# Changing a minibinder against a DUF3052 protein

The target is the DUF3052 domain-containing protein from Aquimarina.

Target sequence: MEASKIFKKLLVHKANRLLIYNAPDHYEAICHGISFDRQFTNAEKNVYDFIQIFAQKQEELEAVLPQIIPYATYDGLFWICYPKGTGNIKSNINRSTTWEAFSLINYKPVTQVAIDQTWTAMRGRPVDRVGK

Starting binder sequence: DEEIVLVDSEELKELAKSLLEDEEAFEELKEKLREEAKKNGKSVMVRQENKIFLMDEDGEFEILEEDDLQ

Backbone model:
Amino acid sequence: MEASKIFKKLLVHKANRLLIYNAPDHYEAICHGISFDRQFTNAEKNVYDFIQIFAQKQEELEAVLPQIIPYATYDGLFWICYPKGTGNIKSNINRSTTWEAFSLINYKPVTQVAIDQTWTAMRGRPVDRVGK
Amino acid sequence: DEEIVLVDSEELKELAKSLLEDEEAFEELKEKLREEAKKNGKSVMVRQENKIFLMDEDGEFEILEEDDLQ
């Protein structure tokens, strides 16, 4: 899959400061042409308007979300990427549990795109931007 | 240069309305769109409010917002 097509789906062109966390090697390979941080611990808070988190274990996803959220700008791009149920990676993360993970940080899912044959990306937004 | 077929079905629009909140409706929408894509031999989509629900020829299901496509 072409990198430009994937980045268009993820709205990378709208972003200024990117955090791409725990990405698989093949995904990092297509990211060589963009500037991003892999870790958030040395960054200023409220700085990333694009966050993309790869996870294969629900417990690890739920542990990292509260740590990352202080570094996210309000209503920036916030993607959780998890293995497709039809793919080769065994994971306890699925659409339902990803919805639950977003609720821990007061977000709701709004869009979903395919990254490749293995990974799905789900975008969440703050709950006050989705309803009421 | 693939064409995308707009499916104008009230049934599919109703399923799409509840998609993010109703797991059964979500799976039914995916299966029906997959069937439509096979029938047409092309990607298909349904529009509901500000959302586009897309099933491509390879069976990939996506949910997009129209505002993000500009």

None of these binders has been made or tested, so every structure and outcome is a computed prediction.

## 1. F26W

Where F26W is made, the binder's predicted affinity is preserved. In binder helix 2, Phe26 rests against target Arg95, and tryptophan also reaches target Trp99 and Gln112. The wider contact brings no evident gain, so the starting design remains the running best.

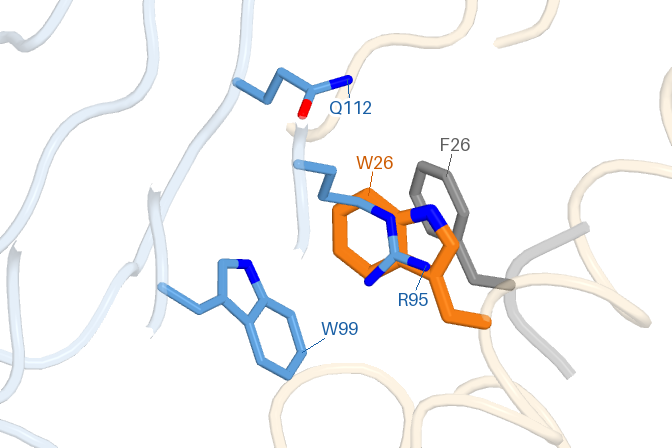
F26W, with the old side chain gray, the new one orange, and target Arg95, Trp99 and Gln112 blue. These views use one predicted model apiece and draw its polar contacts as dashes; some don't hold up in repeat predictions, and the text doesn't count them.

## 2. F26Q, E62K, I63S, D68Q

Against the running best, this mutant is predicted to bind far more weakly. It has no reliable pose, so its new contacts are unknown. The changes remove hydrophobic side chains along with acids that pair with target Lys9, Lys14 and Arg123, and none can be blamed alone.

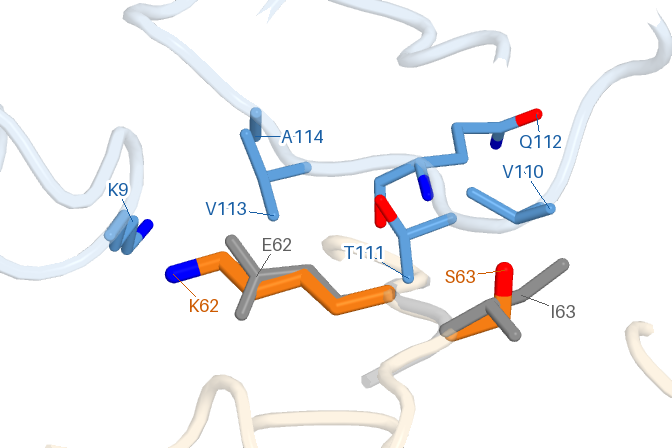
E62K and I63S laid onto the earlier pose, with target Lys9 and Val110 through Ala114.

## 3. E62Y

With E62Y, the binder is expected to bind less avidly. Glu62, on binder strand 3, forms a salt bridge with target Lys9, lies against Val113 and hydrogen-bonds to the Ala114 backbone. The mutant cannot be placed confidently, but losing the negative charge is a plausible cause.

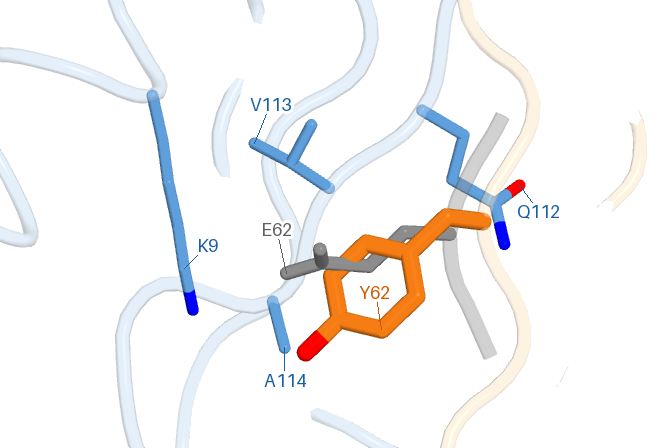
E62Y beside target Lys9, Gln112, Val113 and Ala114.

## 4. E65D

The predicted effect of E65D on binding is neutral. Glu65, on binder strand 3, leans on target Thr111, which the shorter aspartate only grazes. That contact seems to matter little, and the change is not kept.

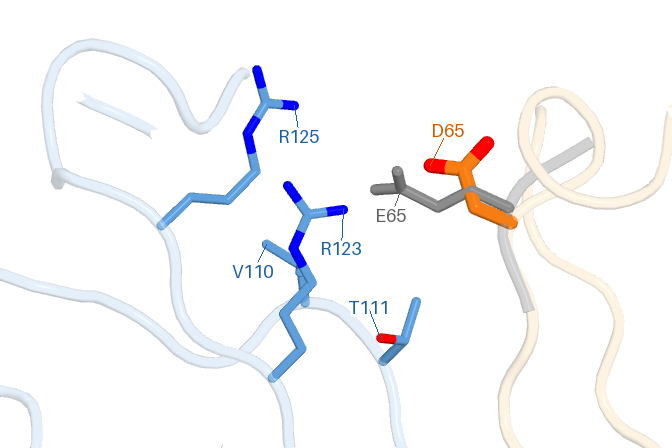
E65D near target Val110, Thr111, Arg123 and Arg125.

## 5. E21D, E23R, E62R, E65R

This mutant's modelled engagement with the target fades sharply, and no dependable pose emerges. Binder Glu23 and Glu62 pair with target Arg95 and Lys9, so arginines there could turn attraction into repulsion. Altered packing against target Trp99 and Thr111 may also contribute.

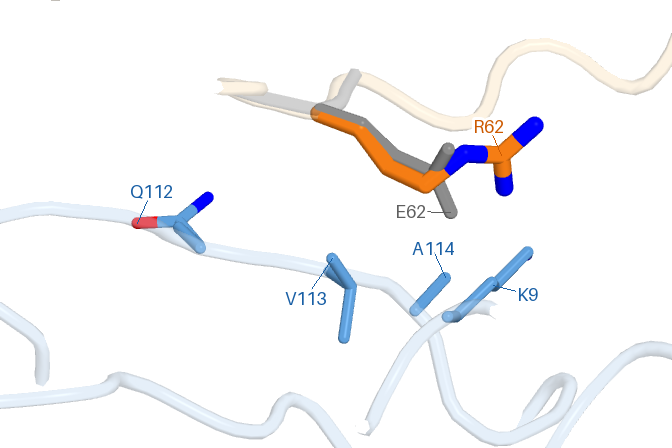
E62R laid onto the earlier pose, with target Lys9 and Gln112 through Ala114.

## 6. E21M, E62A, E65D, D68K

Where these changes are made, predicted affinity drops steeply, and the binder's placement is uncertain. Alanine cannot keep the salt bridge to target Lys9, and binder Lys68 would bring positive charge toward target Lys14 and Arg123. The individual effects cannot be separated.

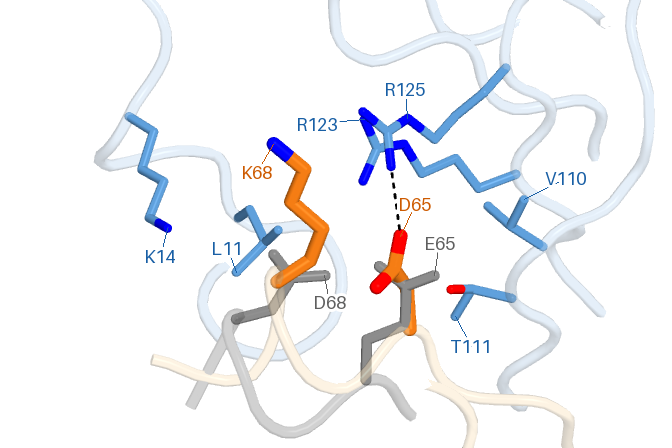
D68K and E65D with target Leu11, Lys14, Thr111 and Arg123.

## 7. F26Y

Against the running best, the F26Y mutant is predicted to bind tighter. Tyrosine keeps the contact with target Arg95, and both touches and hydrogen-bonds to target Gln112. Since tryptophan reaches Gln112 without benefit, the hydrogen bond probably makes the difference. This mutant becomes the running best.

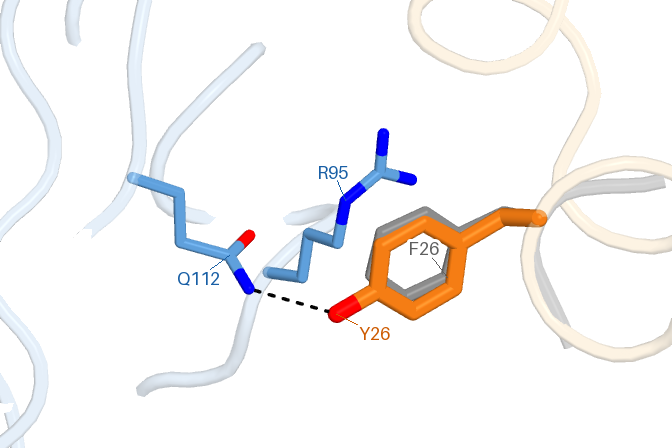
F26Y beside target Arg95 and Gln112.

## 8. E62R

With E62R, the binder is expected to bind far less avidly. Binder Arg62 still touches target Lys9, but its positive charge now sits near both Lys9 and Lys5. The salt bridge and the hydrogen bond to target Ala114 are gone, and a new bridge from binder Glu65 to target Arg123 apparently cannot compensate.

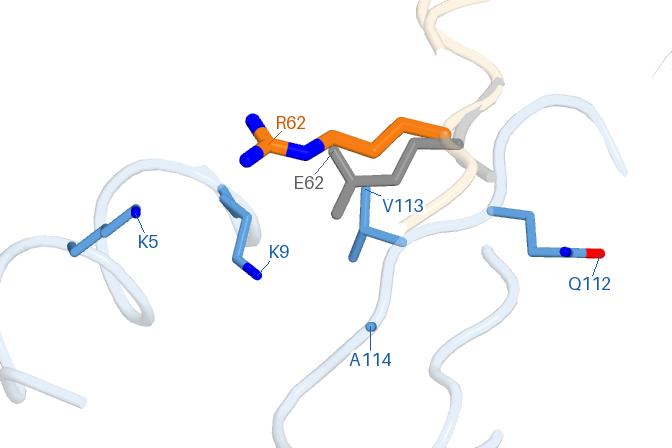
E62R with target Lys5, Lys9 and Gln112 through Ala114.

## 9. I63T

The computed effect of I63T on binding is a reduction. Ile63, on binder strand 3, nestles against target Thr111 and Gln112 and pairs backbone to backbone with Gln112. Threonine keeps that pairing and adds a hydrogen bond, but loses the packing, while binder Tyr26 stops packing against Gln112. Nonpolar bulk seems worth more here than an extra polar bond.

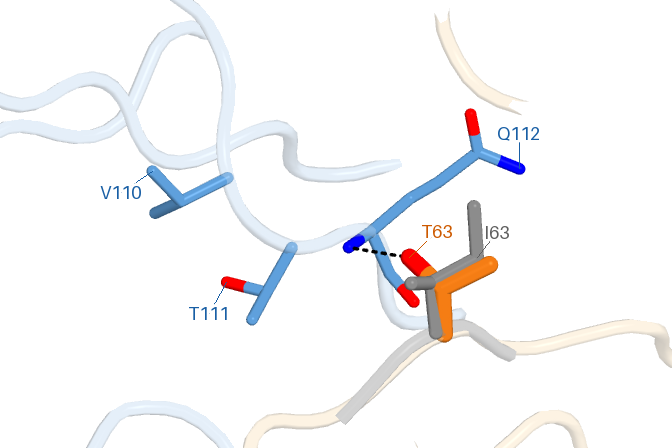
I63T beside target Val110, Thr111 and Gln112.

## 10. E62I

The E62I mutant's predicted engagement fades greatly. Isoleucine merely brushes target Gln112 and Val113, giving up the bonds to Lys9 and Ala114. The backbone of binder Phe61 gains a hydrogen bond to Gln112, while binder Tyr26 loses its packing there. Even without charge reversal, removing this acid appears costly.

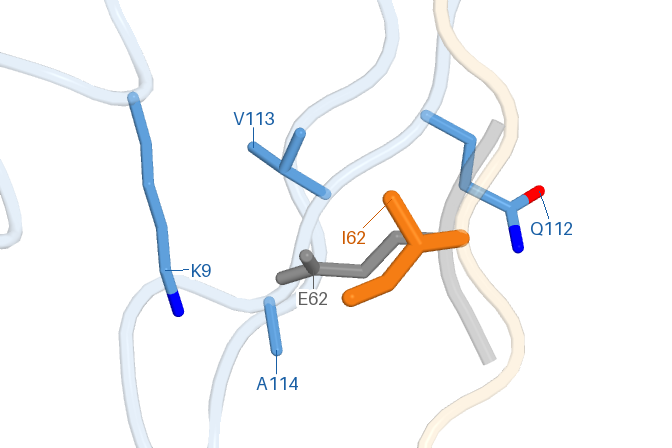
E62I near target Lys9, Gln112, Val113 and Ala114.

## 11. D68Q

Where D68Q is made, modelled affinity holds steady. Asp68, in a binder loop, touches target Leu11 and pairs with Lys14. Glutamine stays against Leu11, contacts target Lys9 and hydrogen-bonds to its backbone. Binder Asp67 takes over the Lys14 salt bridge, which may explain the tolerance. The change is not carried forward.

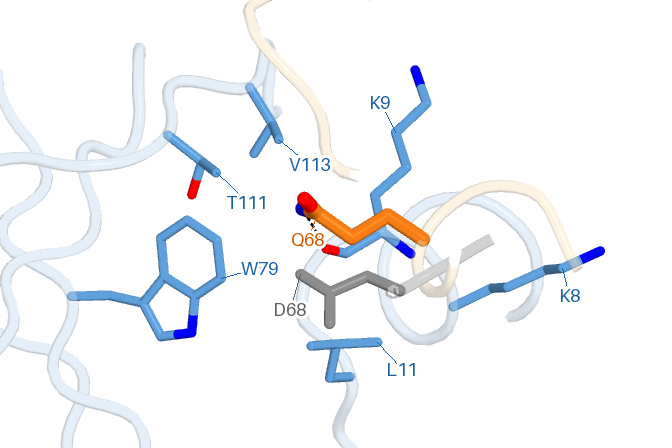
D68Q, with the old binder laid onto the new pose, near target Lys8, Lys9 and Leu11.

## 12. D68W

Against the running best, the D68W mutant is predicted to bind more weakly. Tryptophan leaves target Leu11 and Lys14 to lie against Lys8 and Lys9, with its backbone hydrogen-bonded to Lys8. This time no neighbour picks up the Lys14 salt bridge, which may account for the loss.

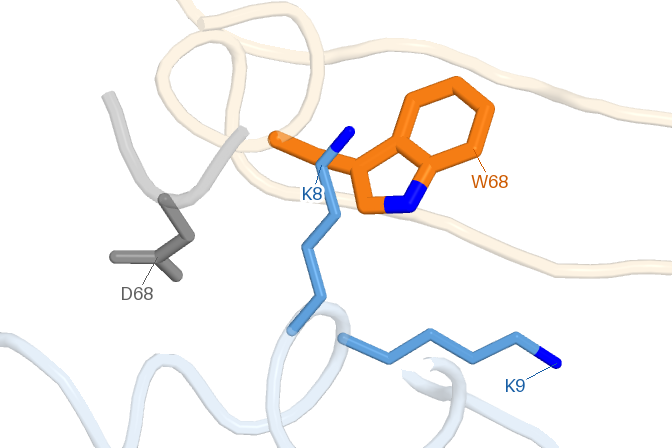
D68W, with the old binder laid onto the new pose, beside target Lys8 and Lys9.

## 13. E21D, Y26D, E62Y, E65I

With these changes, the binder is expected to bind much less avidly. No trustworthy pose shows the new contacts. E62Y is already unfavorable alone, and Y26D removes the ring that meets target Arg95 and Gln112, but each change's share is unknown.

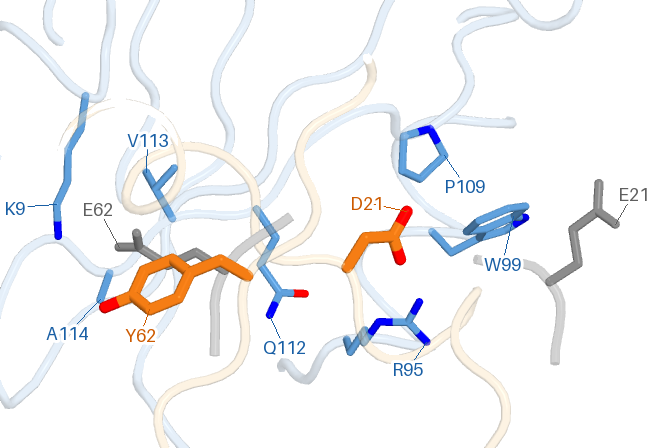
E62Y and E21D laid onto the earlier pose, with target Lys9, Arg95, Trp99 and Val113.

## 14. I63Q

The predicted effect of I63Q on binding is a large reduction. Glutamine retains the backbone pairing with target Gln112 but loses isoleucine's packing. Binder Tyr26 and Glu65 also lose their packing against target Gln112 and Thr111, respectively. As with threonine, a polar residue here seems to loosen its surroundings.

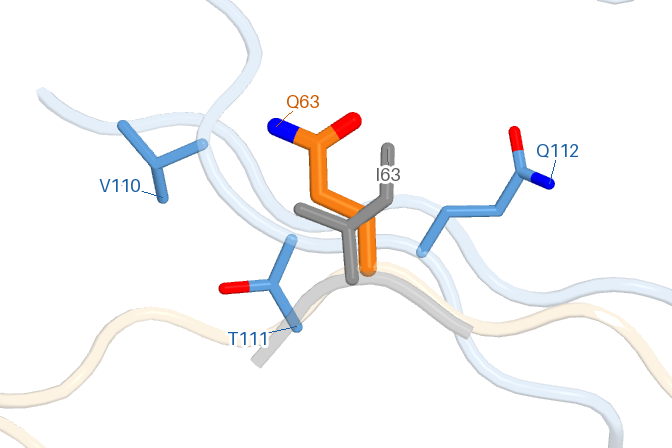
I63Q beside target Val110, Thr111 and Gln112.

## 15. E21K, F61L, E62D, L64F

This mutant's computed engagement intensifies, and it becomes the running best. On binder strand 3, Leu64 only skims target Thr111 and Val113, whereas the larger Phe64 settles against Lys9 and Val113. Binder Asp62 keeps glutamate's charge and contacts, and binder Leu61, like phenylalanine before it, hardly reaches target Gln112.

In binder helix 1, Lys21 preserves the contact with target Trp99 and Leu20 gains packing against target Val110 and Thr111, though Leu19 loses its backbone hydrogen bond to target Arg95. Binder Asp56 gains a salt bridge to target Lys9. The new ring is an appealing explanation, but no mutant isolates it.

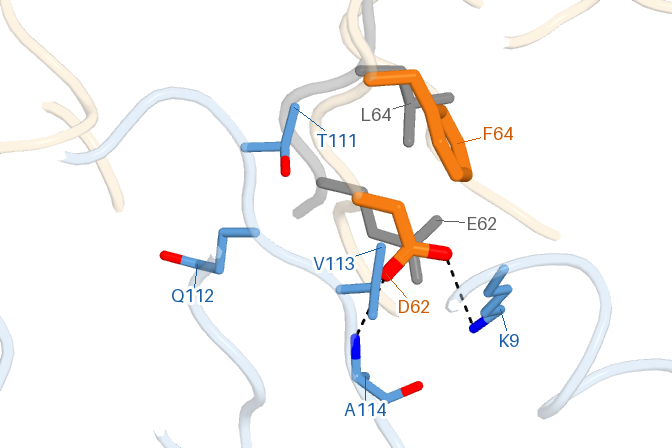
E62D and L64F with target Lys9 and Thr111 through Ala114.

## 16. L19V

Where L19V is made, predicted affinity climbs, giving a new running best. In binder helix 1, Leu19 scarcely meets target Arg95, while Val19 restores the backbone hydrogen bond to it. Binder Glu57 loses a salt bridge to target Lys5, and binder Ile63 its packing against target Thr111. Valine may act indirectly by adjusting the helix, but the contacts do not fully explain the gain.

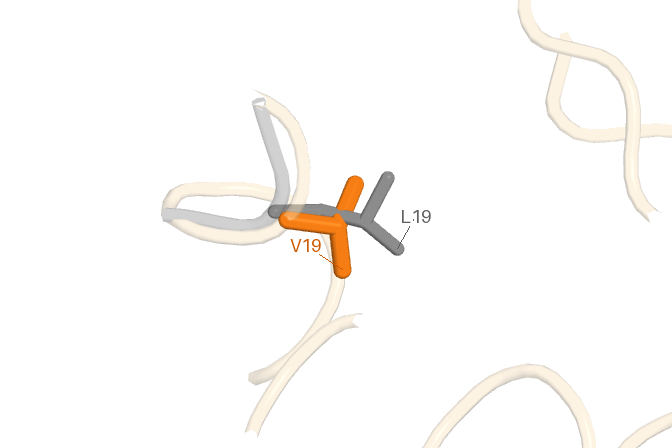
L19V, with no target residue close enough to draw.

## 17. D56N

The D56N mutant and the running best are predicted to bind about equally. Asp56, on binder strand 2, now pairs with target Lys5, whereas asparagine only grazes target Lys9. Binder Asp58 also pairs with Lys5 in the running best, perhaps making Asp56 dispensable. The change is not kept.

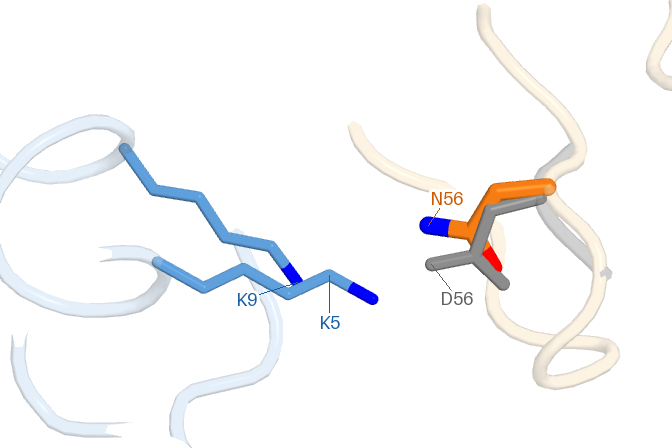
D56N near target Lys5 and Lys9.

## What the predictions favor

The best design overall is mutant 16, carrying L19V, E21K, F26Y, F61L, E62D and L64F. Its interface is modelled with confidence, and it is predicted to bind far better than the start.

Final sequence: DEEIVLVDSEELKELAKSVLKDEEAYEELKEKLREEAKKNGKSVMVRQENKIFLMDEDGELDIFEEDDLQ

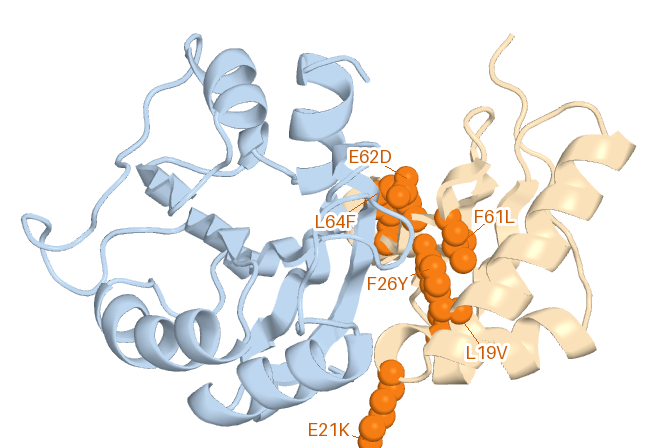
The final complex, with the target pale blue, the binder pale orange and side chains that differ from the start as orange spheres.

The predictions favor a binder whose strand 3 runs along target residues Val110 to Ala114. Binder position 62 calls for an acid, glutamate or aspartate, facing target Lys9, and position 63 for a nonpolar side chain such as isoleucine beside target Gln112. Phenylalanine at 64 fits against target Val113, although its benefit is seen only alongside other changes.

On the binder's helices, they favor tyrosine at 26, which offers target Arg95 a ring and target Gln112 a hydrogen bond, and valine at 19. Binder positions 56, 65 and 68 tolerate the conservative polar changes tried.

They argue against positive or hydrophobic side chains at binder position 62, polar ones at 63, tryptophan at 68, and stripping several acids at once from a binder facing so many lysines and arginines.